# Fitting an antibody to an acidic surface of SdpR

The site on the transcriptional repressor SdpR posed a problem of charge and water. Its helices, strands and loops presented many acidic side chains, interrupted by an arginine, a tyrosine and a few aliphatic groups. Covering such a surface strips water from charged atoms, a cost that new interactions must repay.

Target sequence: MGDVFKALADPTRRAILDELTDRDGQTLFEICGRLIARHGLGSSRQAISQHLEVLAQAGLVETRRDGRYKFHYINTEPLEPIVERWLRTPDWNTPEKDTGGSGDQNEEGATT

Starting antibody Fv: VH: QVQLQESGPGLVKPSETLSLTCTVSGFSISLSNYHWVRQAPGKGLEWLGVIDPDGEAYYNTPFTSRLTISVDTSKNQFSLKLSSVTAADTAVYYCARQLNNYFRHWGQGTLVTVSS VL: EIVLTQSPDFQSVTPKEKVTITCRASQSIDSSLHWYQQKPDQSPKLLIKHSSILQSGIPSRFSGSGSGTDFTLTINSLEAEDAATYYCQQLYSYPATFGQGTKLEIK

Modelled complex:
């Protein structure tokens, strides 16, 4: 599985994910057209195909074939550990004794 | 990793209200749609309803007068209340998390029996 | 409401055989058809999404195909552990619906 953080670091790859969020299940041709029209990104089909492969290796894009067409779908599951890791709210009400001011009871948030 | 767990009474008397809670861990309840699905013994899966991140619910047609789904974001929980139950409401109740248009994560299910 | 009709309702199968289960939607749902496996006393488990995309961790003997109204789940070489009930599901539009289920048993 490729590195999700590396996959997200590129602005074109983030734009691809934005377009798949807006309309899932697109061919390479459709993605390229939407990137031009909506993001002003005129990258070649070869460059976008390479970006899609990087996204697929990270698990963020999955593909389905229907005849000769290849449809690309966003998969946000690899992003879930990031949310769990850094977006959780502690379940106590006081910042910890450290300089960060967060409580020292870093149990899972409201998931009791 | 995302986990869901149903809790609530396993026995409810006819005409009373069935009340269940789903506790979500590993993901914020404010970032997905969450669903209730039930399964009567020996029968198939029946979709009951959904609640979205804004706290708006949508119910399957047969349940619109009896079903309430609500969310408590501070506890990372969502709940089901089904009023005026009968024996026909005896089922295993599942909570589920939506990803795209499919149910990626399911609770273990809890059997609720409606009996005197 | 979109009705999903599975076939067959029940099938008794010898290990290593190819098994085919169909799901027919009452109107087109494009590729928005998903498959679940449910073993006795367990919750449903996602197998296939978007008609033919295999969920991570699912054995490659499972596959799916179809679009529009006619969809197929295939188990290419049945294993004993595949004895379960299989459901198709859509949320192309509300309300979400499931097929009635297909129960597979091992001979």
């Amino acid at each position: 599985m490729g590195d999700v953080f590396k996959a997200l670091a590129d602005p074109t790859r983030r734009a691809i994910l934005d377009e798949l969020t807006d309309r899932d299940g697109q061919t390479l041709f459709e993605i390229c057209g939407r990137l031009i029209a909506r993001h002003g990104l005129g990258s070649s089909r070869q460059a976008i195909s390479q970006h899609l492969e990087v996204l697929a290796q990270a698990g963020l894009v999955e593909t389905r074939r229907d005849g000769r067409y290849k449809f690309h779908y966003i998969n946000t599951e690899p992003l879930e550990p990031i949310v769990e890791r850094w977006l959780r709210t502690p379940d106590w009400n006081t910042p910890e004794k450290d300089t960060g001011g967060s409580g020292d009871q870093n149990e899972e948030g409201a998931t009791t | 990793q995302v986990q869901l767990q149903e809790s609530g009474p396993g026995l409810v008397k006819p005409s009373e209200t069935l009340s269940l809670t789903c506790t979500v861990s590993g993901f914020s309840i404010s970032l997905s749609n969450y669903h209730w699905v039930r399964q009567a013994p020996g029968k198939g899966l029946e979709w009951l309803g959904v609640i979205d991140p804004d706290g708006e619910a949508y119910y399957n047609t047969p349940f619109t007068s009896r079903l309430t789904i609500s969310v408590d974001t501070s506890k990372n929980q969502f709940s089901l209340k089904l009023s005026s139950v009968t024996a026909a409401d005896t089922a295993v109740y599942y909570c589920a998390r939506q990803l795209n248009n499919y149910f990626r994560h399911w609770g273990q299910g809890t059997l609720v029996t409606v009996s005197s | 409401e979109i009705v999903l009709t599975q076939s067959p309702d029940f099938q008794s199968v010898t290990p290593k055989e190819k098994v085919t289960i169909t799901c027919r939607a009452s109107q087109s749902i494009d590729s928005s058809l998903h498959w679940y496996q449910q073993k006795p006393d367990q919750s449903p488990k996602l197998l296939i999404k978007h008609s033919s995309i295999l969920q991570s961790g699912i054995p490659s003997r499972f596959s799916g195909s179809g679009s529009g109204t006619d969809f197929t789940l295939t188990i290419n070489s049945l294993e004993a552990e595949d004895a379960a009930t299989y459901y198709c599901q859509q949320l192309y539009s509300y309300p979400a619906t499931f097929g009635q289920g297909t129960k597979l048993e091992i001979k």

All structures and outcomes here were computed predictions rather than experimental measurements. The prefixes H: and L: mark the antibody's heavy and light chains, each numbered sequentially, and target residues have no prefix.

In the starting model, the heavy chain met the helical residues E77, E80 and V83 and the loop residue D24, while the light chain lay against the strand residues E62, T63, R64 and Y73. Each mutant was built from, and compared with, the best design so far, called the incumbent.

## 1. L:S31R/L:K49E

The calculation strongly disfavored L:S31R/L:K49E. In CDR-L1, L:S31 had hydrogen-bonded to R64 and Y73, while the framework residue L:K49 had formed a salt bridge with E62. The mutant had no reliable pose. Either substitution could have introduced repulsion, by bringing arginine near R64 or glutamate near E62.

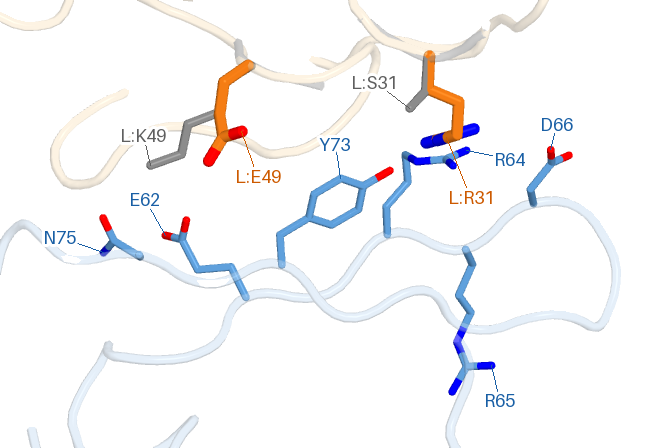
L:S31R/L:K49E laid onto the incumbent's pose, with old side chains gray, new ones orange and target residues, including E62, R64 and Y73, blue. In every panel, a dashed line is a polar contact in that particular model; the text goes by what most predictions agree on, which may be fewer bonds.

## 2. L:S52A

L:S52A left the ranking essentially unchanged and was not kept. This CDR-L2 serine had only grazed R64. Alanine rested against it more fully, but the added contact brought no clear advantage.

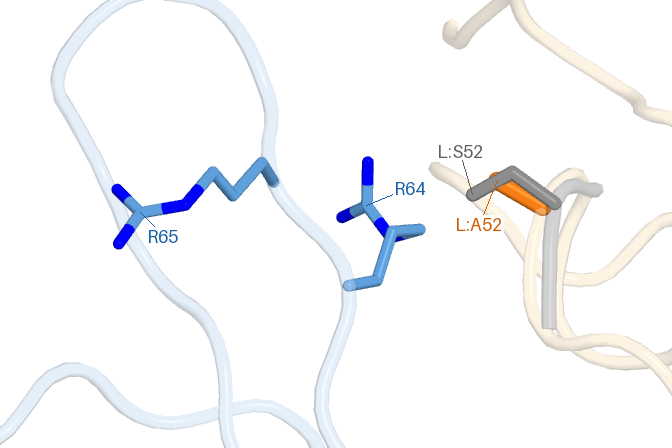
L:S52A beside target R64 and R65.

## 3. H:G26D/L:H50L

H:G26D/L:H50L was heavily disfavored. H:G26 in CDR-H1 had lain just within reach of E84, and L:H50 in CDR-L2 had leaned on Y73. No dependable pose emerged. Aspartate may have repelled E84, or leucine may have matched the tyrosine less well than a flat histidine ring.

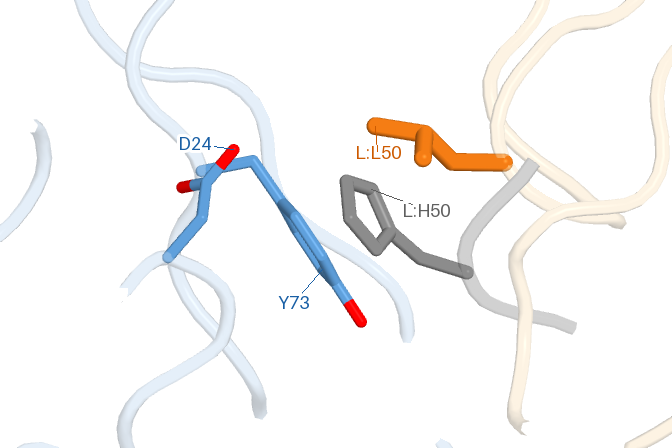
L:H50L with target D24 and Y73.

## 4. H:R97N/H:L99K

The CDR-H3 pair H:R97N/H:L99K was disfavored by a wide margin. H:R97 had made a salt bridge with E80, and H:L99 had sat against E77. The mutant could not be placed with confidence. Neutral asparagine could not preserve the bridge, and adding a lysine nearby apparently did not compensate.

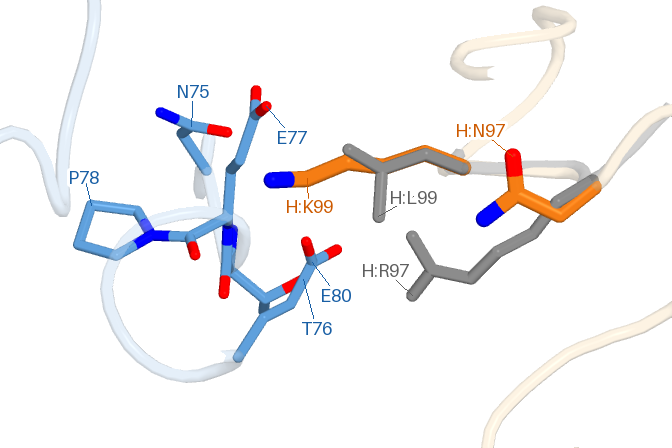
H:R97N/H:L99K laid onto the incumbent's pose near target E77 and E80.

## 5. H:R104I

The calculation disfavored H:R104I. This CDR-H3 arginine had both lain against E77 and paired with its charge. Isoleucine offered only hydrocarbon, and the pose became uncertain. Because the substitution stood alone, it showed that the arginine mattered to the model, probably through its salt bridge.

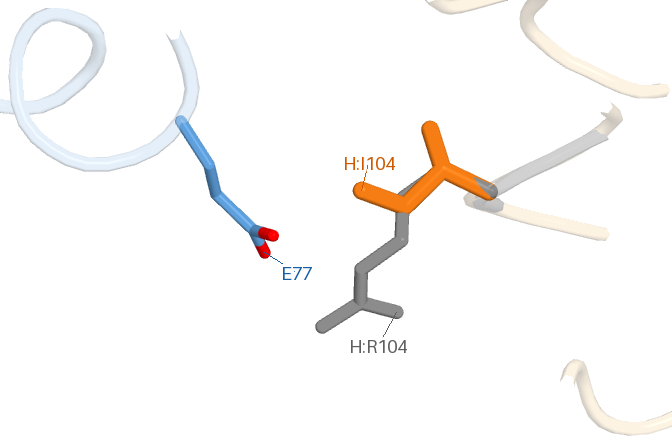
H:R104I laid onto the incumbent's pose beside target E77.

## 6. H:L99T/L:S31F

H:L99T/L:S31F was strongly disfavored, and its new contacts could not be established. Threonine shortened the side chain that had met E77, while phenylalanine replaced the small hydrogen-bonding partner of R64 and Y73 with a bulky ring. Lost packing, crowding or both may have been responsible.

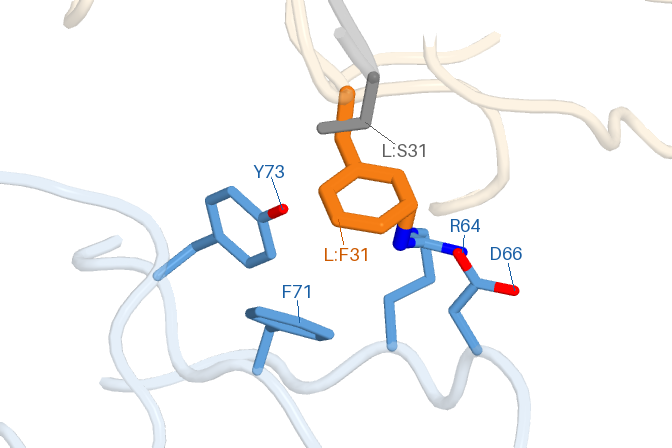
L:S31F among target R64, D66, F71 and Y73.

## 7. H:G26Q/H:S28P

The calculation favored H:G26Q/H:S28P, which became the incumbent. In CDR-H1, H:Q26 settled against E84, which glycine had scarcely reached. H:P28 met V83, whereas serine had made no lasting contact, and the pose shifted.

Glutamine added surface without negative charge, and proline supplied a nonpolar ring suited to valine, perhaps also stiffening the loop. Their contributions were not separated.

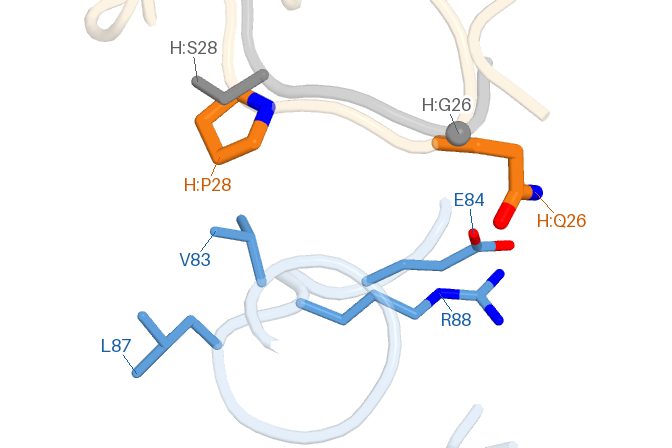
H:G26Q/H:S28P with target V83, E84, L87 and R88.

## 8. L:H50F/L:I53T

Against the new incumbent, L:H50F/L:I53T was sharply disfavored. L:H50 had contacted Y73, and its CDR-L2 neighbor L:I53 had spread across E62, T63, R64 and Y73. No trustworthy pose remained. The smaller, more polar threonine may have covered these strands poorly, while phenylalanine kept a ring but lost histidine's polar nitrogens.

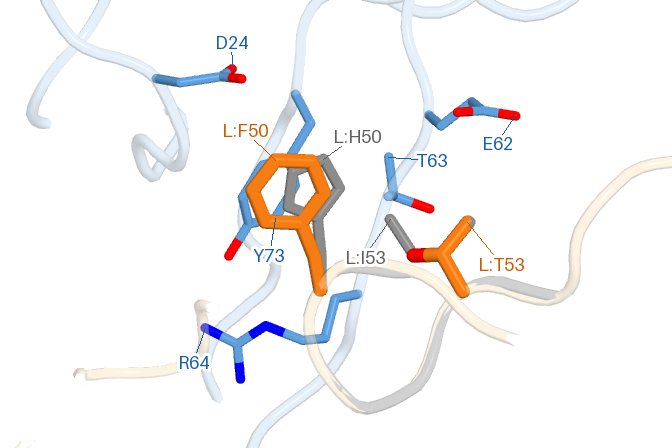
L:H50F/L:I53T laid onto the incumbent's pose near target E62, T63, R64 and Y73.

## 9. H:P28L/L:S31Y

H:P28L/L:S31Y was disfavored. H:L28 retained the contact with V83 and reached L87, and H:L31 gained packing against V83. L:Y31 stayed against R64 but exchanged serine's hydrogen bonds to R64 and Y73 for one to D66.

The added contacts did not explain the result. Losing proline's rigidity or accommodating tyrosine's bulk may have outweighed them.

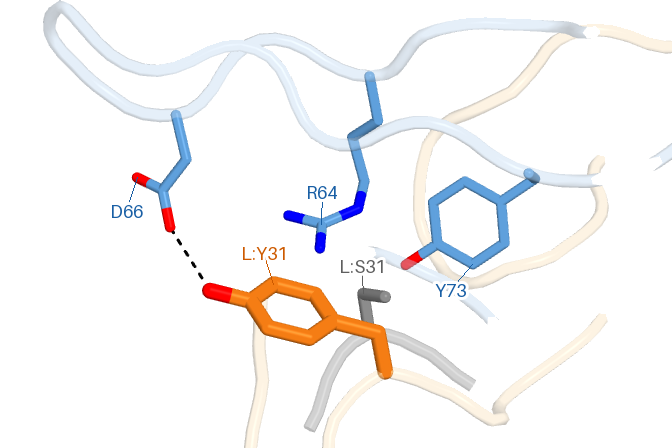
L:S31Y with target R64, D66 and Y73.

## 10. H:Y102H/L:S31K

H:Y102H/L:S31K was heavily disfavored by the calculation and had no convincing pose. H:Y102 in CDR-H3 had only brushed N75, although it might have supported its own loop. Lysine at L:31 would have brought positive charge near R64, a plausible cost that this pair did not isolate.

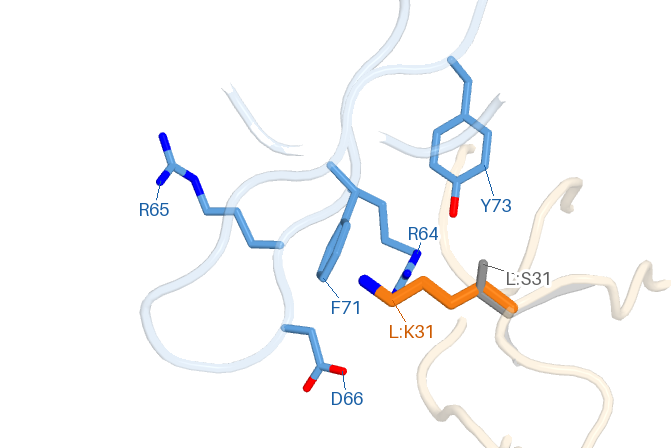
L:S31K laid onto the incumbent's pose near target R64, D66 and Y73.

## 11. H:N33S/L:S52A

H:N33S/L:S52A was favored, and both substitutions were carried forward. Neither asparagine nor serine at H:33 in CDR-H1 touched the target consistently. L:S52 by now rested against R64, and alanine did the same, so the contacts left the gain unexplained.

The neutral result for L:S52A in mutant 2 might suggest an indirect effect of H:N33S, but that comparison preceded the shift in pose.

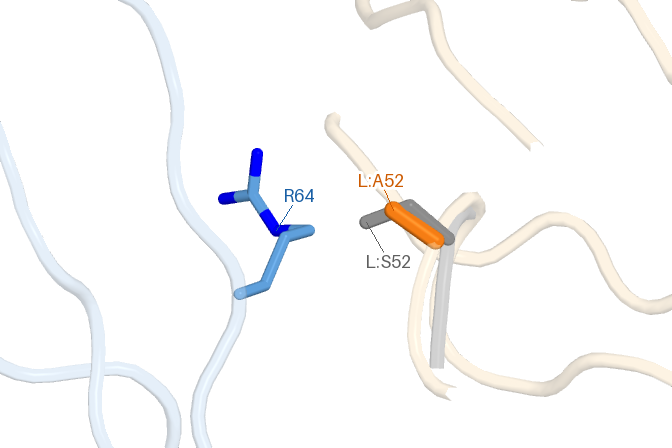
L:S52A next to target R64.

## 12. L:A52T/L:Q55K

The calculation disfavored the CDR-L2 pair L:A52T/L:Q55K. Threonine kept the contact with R64. Glutamine had skimmed E77, but lysine found no steady partner despite its complementary charge. The pose moved, bringing H:N76 against W92. That rearrangement may have been costly, though its cause remained unclear.

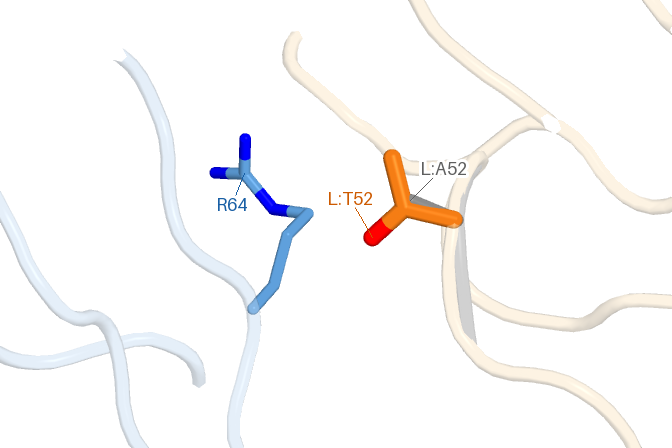
L:A52T beside target R64, with the incumbent laid onto the mutant's pose.

## 13. H:L31N/L:S31D

H:L31N/L:S31D was disfavored by a large margin. H:L31 in CDR-H1 had lightly touched V83, while L:S31 had lain against R64 and hydrogen-bonded to Y73. Aspartate might have paired with R64, yet no reliable pose formed. The cost of dehydrating a carboxylate, or the loss of the nonpolar leucine, could have contributed.

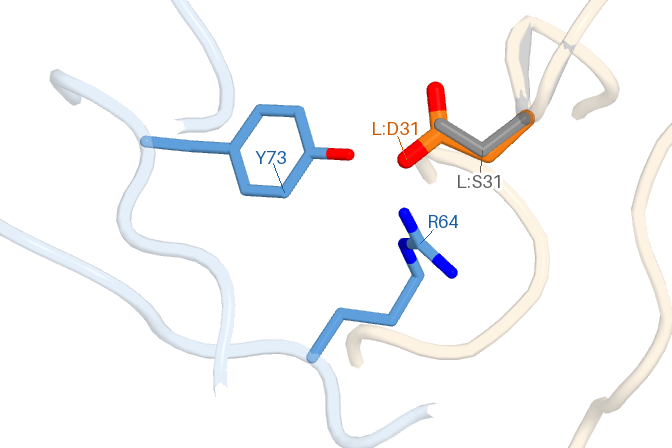
L:S31D laid onto the incumbent's pose with target R64 and Y73.

## 14. L:K49H/L:I53T

The calculation strongly disfavored L:K49H/L:I53T, leaving the pose unresolved. Histidine, mostly uncharged at neutral pH, probably could not sustain the salt bridge to E62, and threonine again reduced the side chain covering the strands. Both mutants containing L:I53T fared badly, but neither tested it alone.

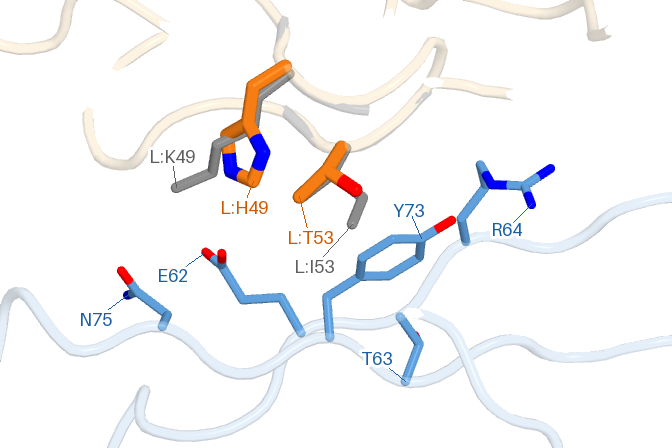
L:K49H/L:I53T laid onto the incumbent's pose near target E62, T63, R64 and Y73.

## 15. L:S31A

L:S31A was favored and became the incumbent. Alanine stayed against R64 while giving up the hydrogen bond to Y73. Here the gain belonged to a single substitution. Perhaps that bond had not repaid the cost of taking serine's hydroxyl out of water.

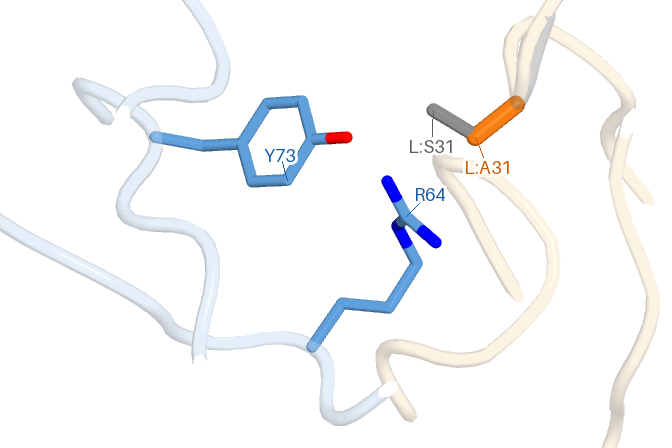
L:S31A with target R64 and Y73, the previous incumbent laid onto the mutant's pose.

## The resulting design

Best design overall: VH: QVQLQESGPGLVKPSETLSLTCTVSQFPISLSSYHWVRQAPGKGLEWLGVIDPDGEAYYNTPFTSRLTISVDTSKNQFSLKLSSVTAADTAVYYCARQLNNYFRHWGQGTLVTVSS VL: EIVLTQSPDFQSVTPKEKVTITCRASQSIDASLHWYQQKPDQSPKLLIKHSAILQSGIPSRFSGSGSGTDFTLTINSLEAEDAATYYCQQLYSYPATFGQGTKLEIK

This design carried H:G26Q/H:S28P/H:N33S/L:S31A/L:S52A. The calculation favored it strongly over the start, with moderate confidence in its predicted interface.

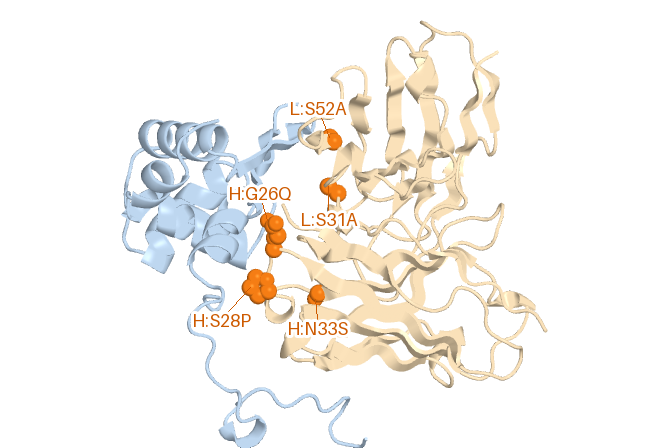
The final complex, with the target pale blue, the antibody pale orange and side chains that differ from the start as orange spheres.

## What this target asked of a binder

The predictions favored positive side chains facing the glutamates: H:R97 at E80, H:R104 at E77 and L:K49 at E62. Of these, only H:R104 was tested alone. H:N100, never varied, supplied a hydrogen bond to D24.

Around these polar contacts, the favored design used rings and nonpolar groups: H:F27 against E80 and V83, H:P28 against V83, L:H50 against Y73 and L:I53 across the strands. Beside R64 it used small side chains, with clearer evidence for alanine at L:31 than at L:52.

The predictions argued against removing the salt bridges, trimming L:I53, replacing L:H50 or putting bulky or charged residues at L:31, although most of that evidence came from paired substitutions.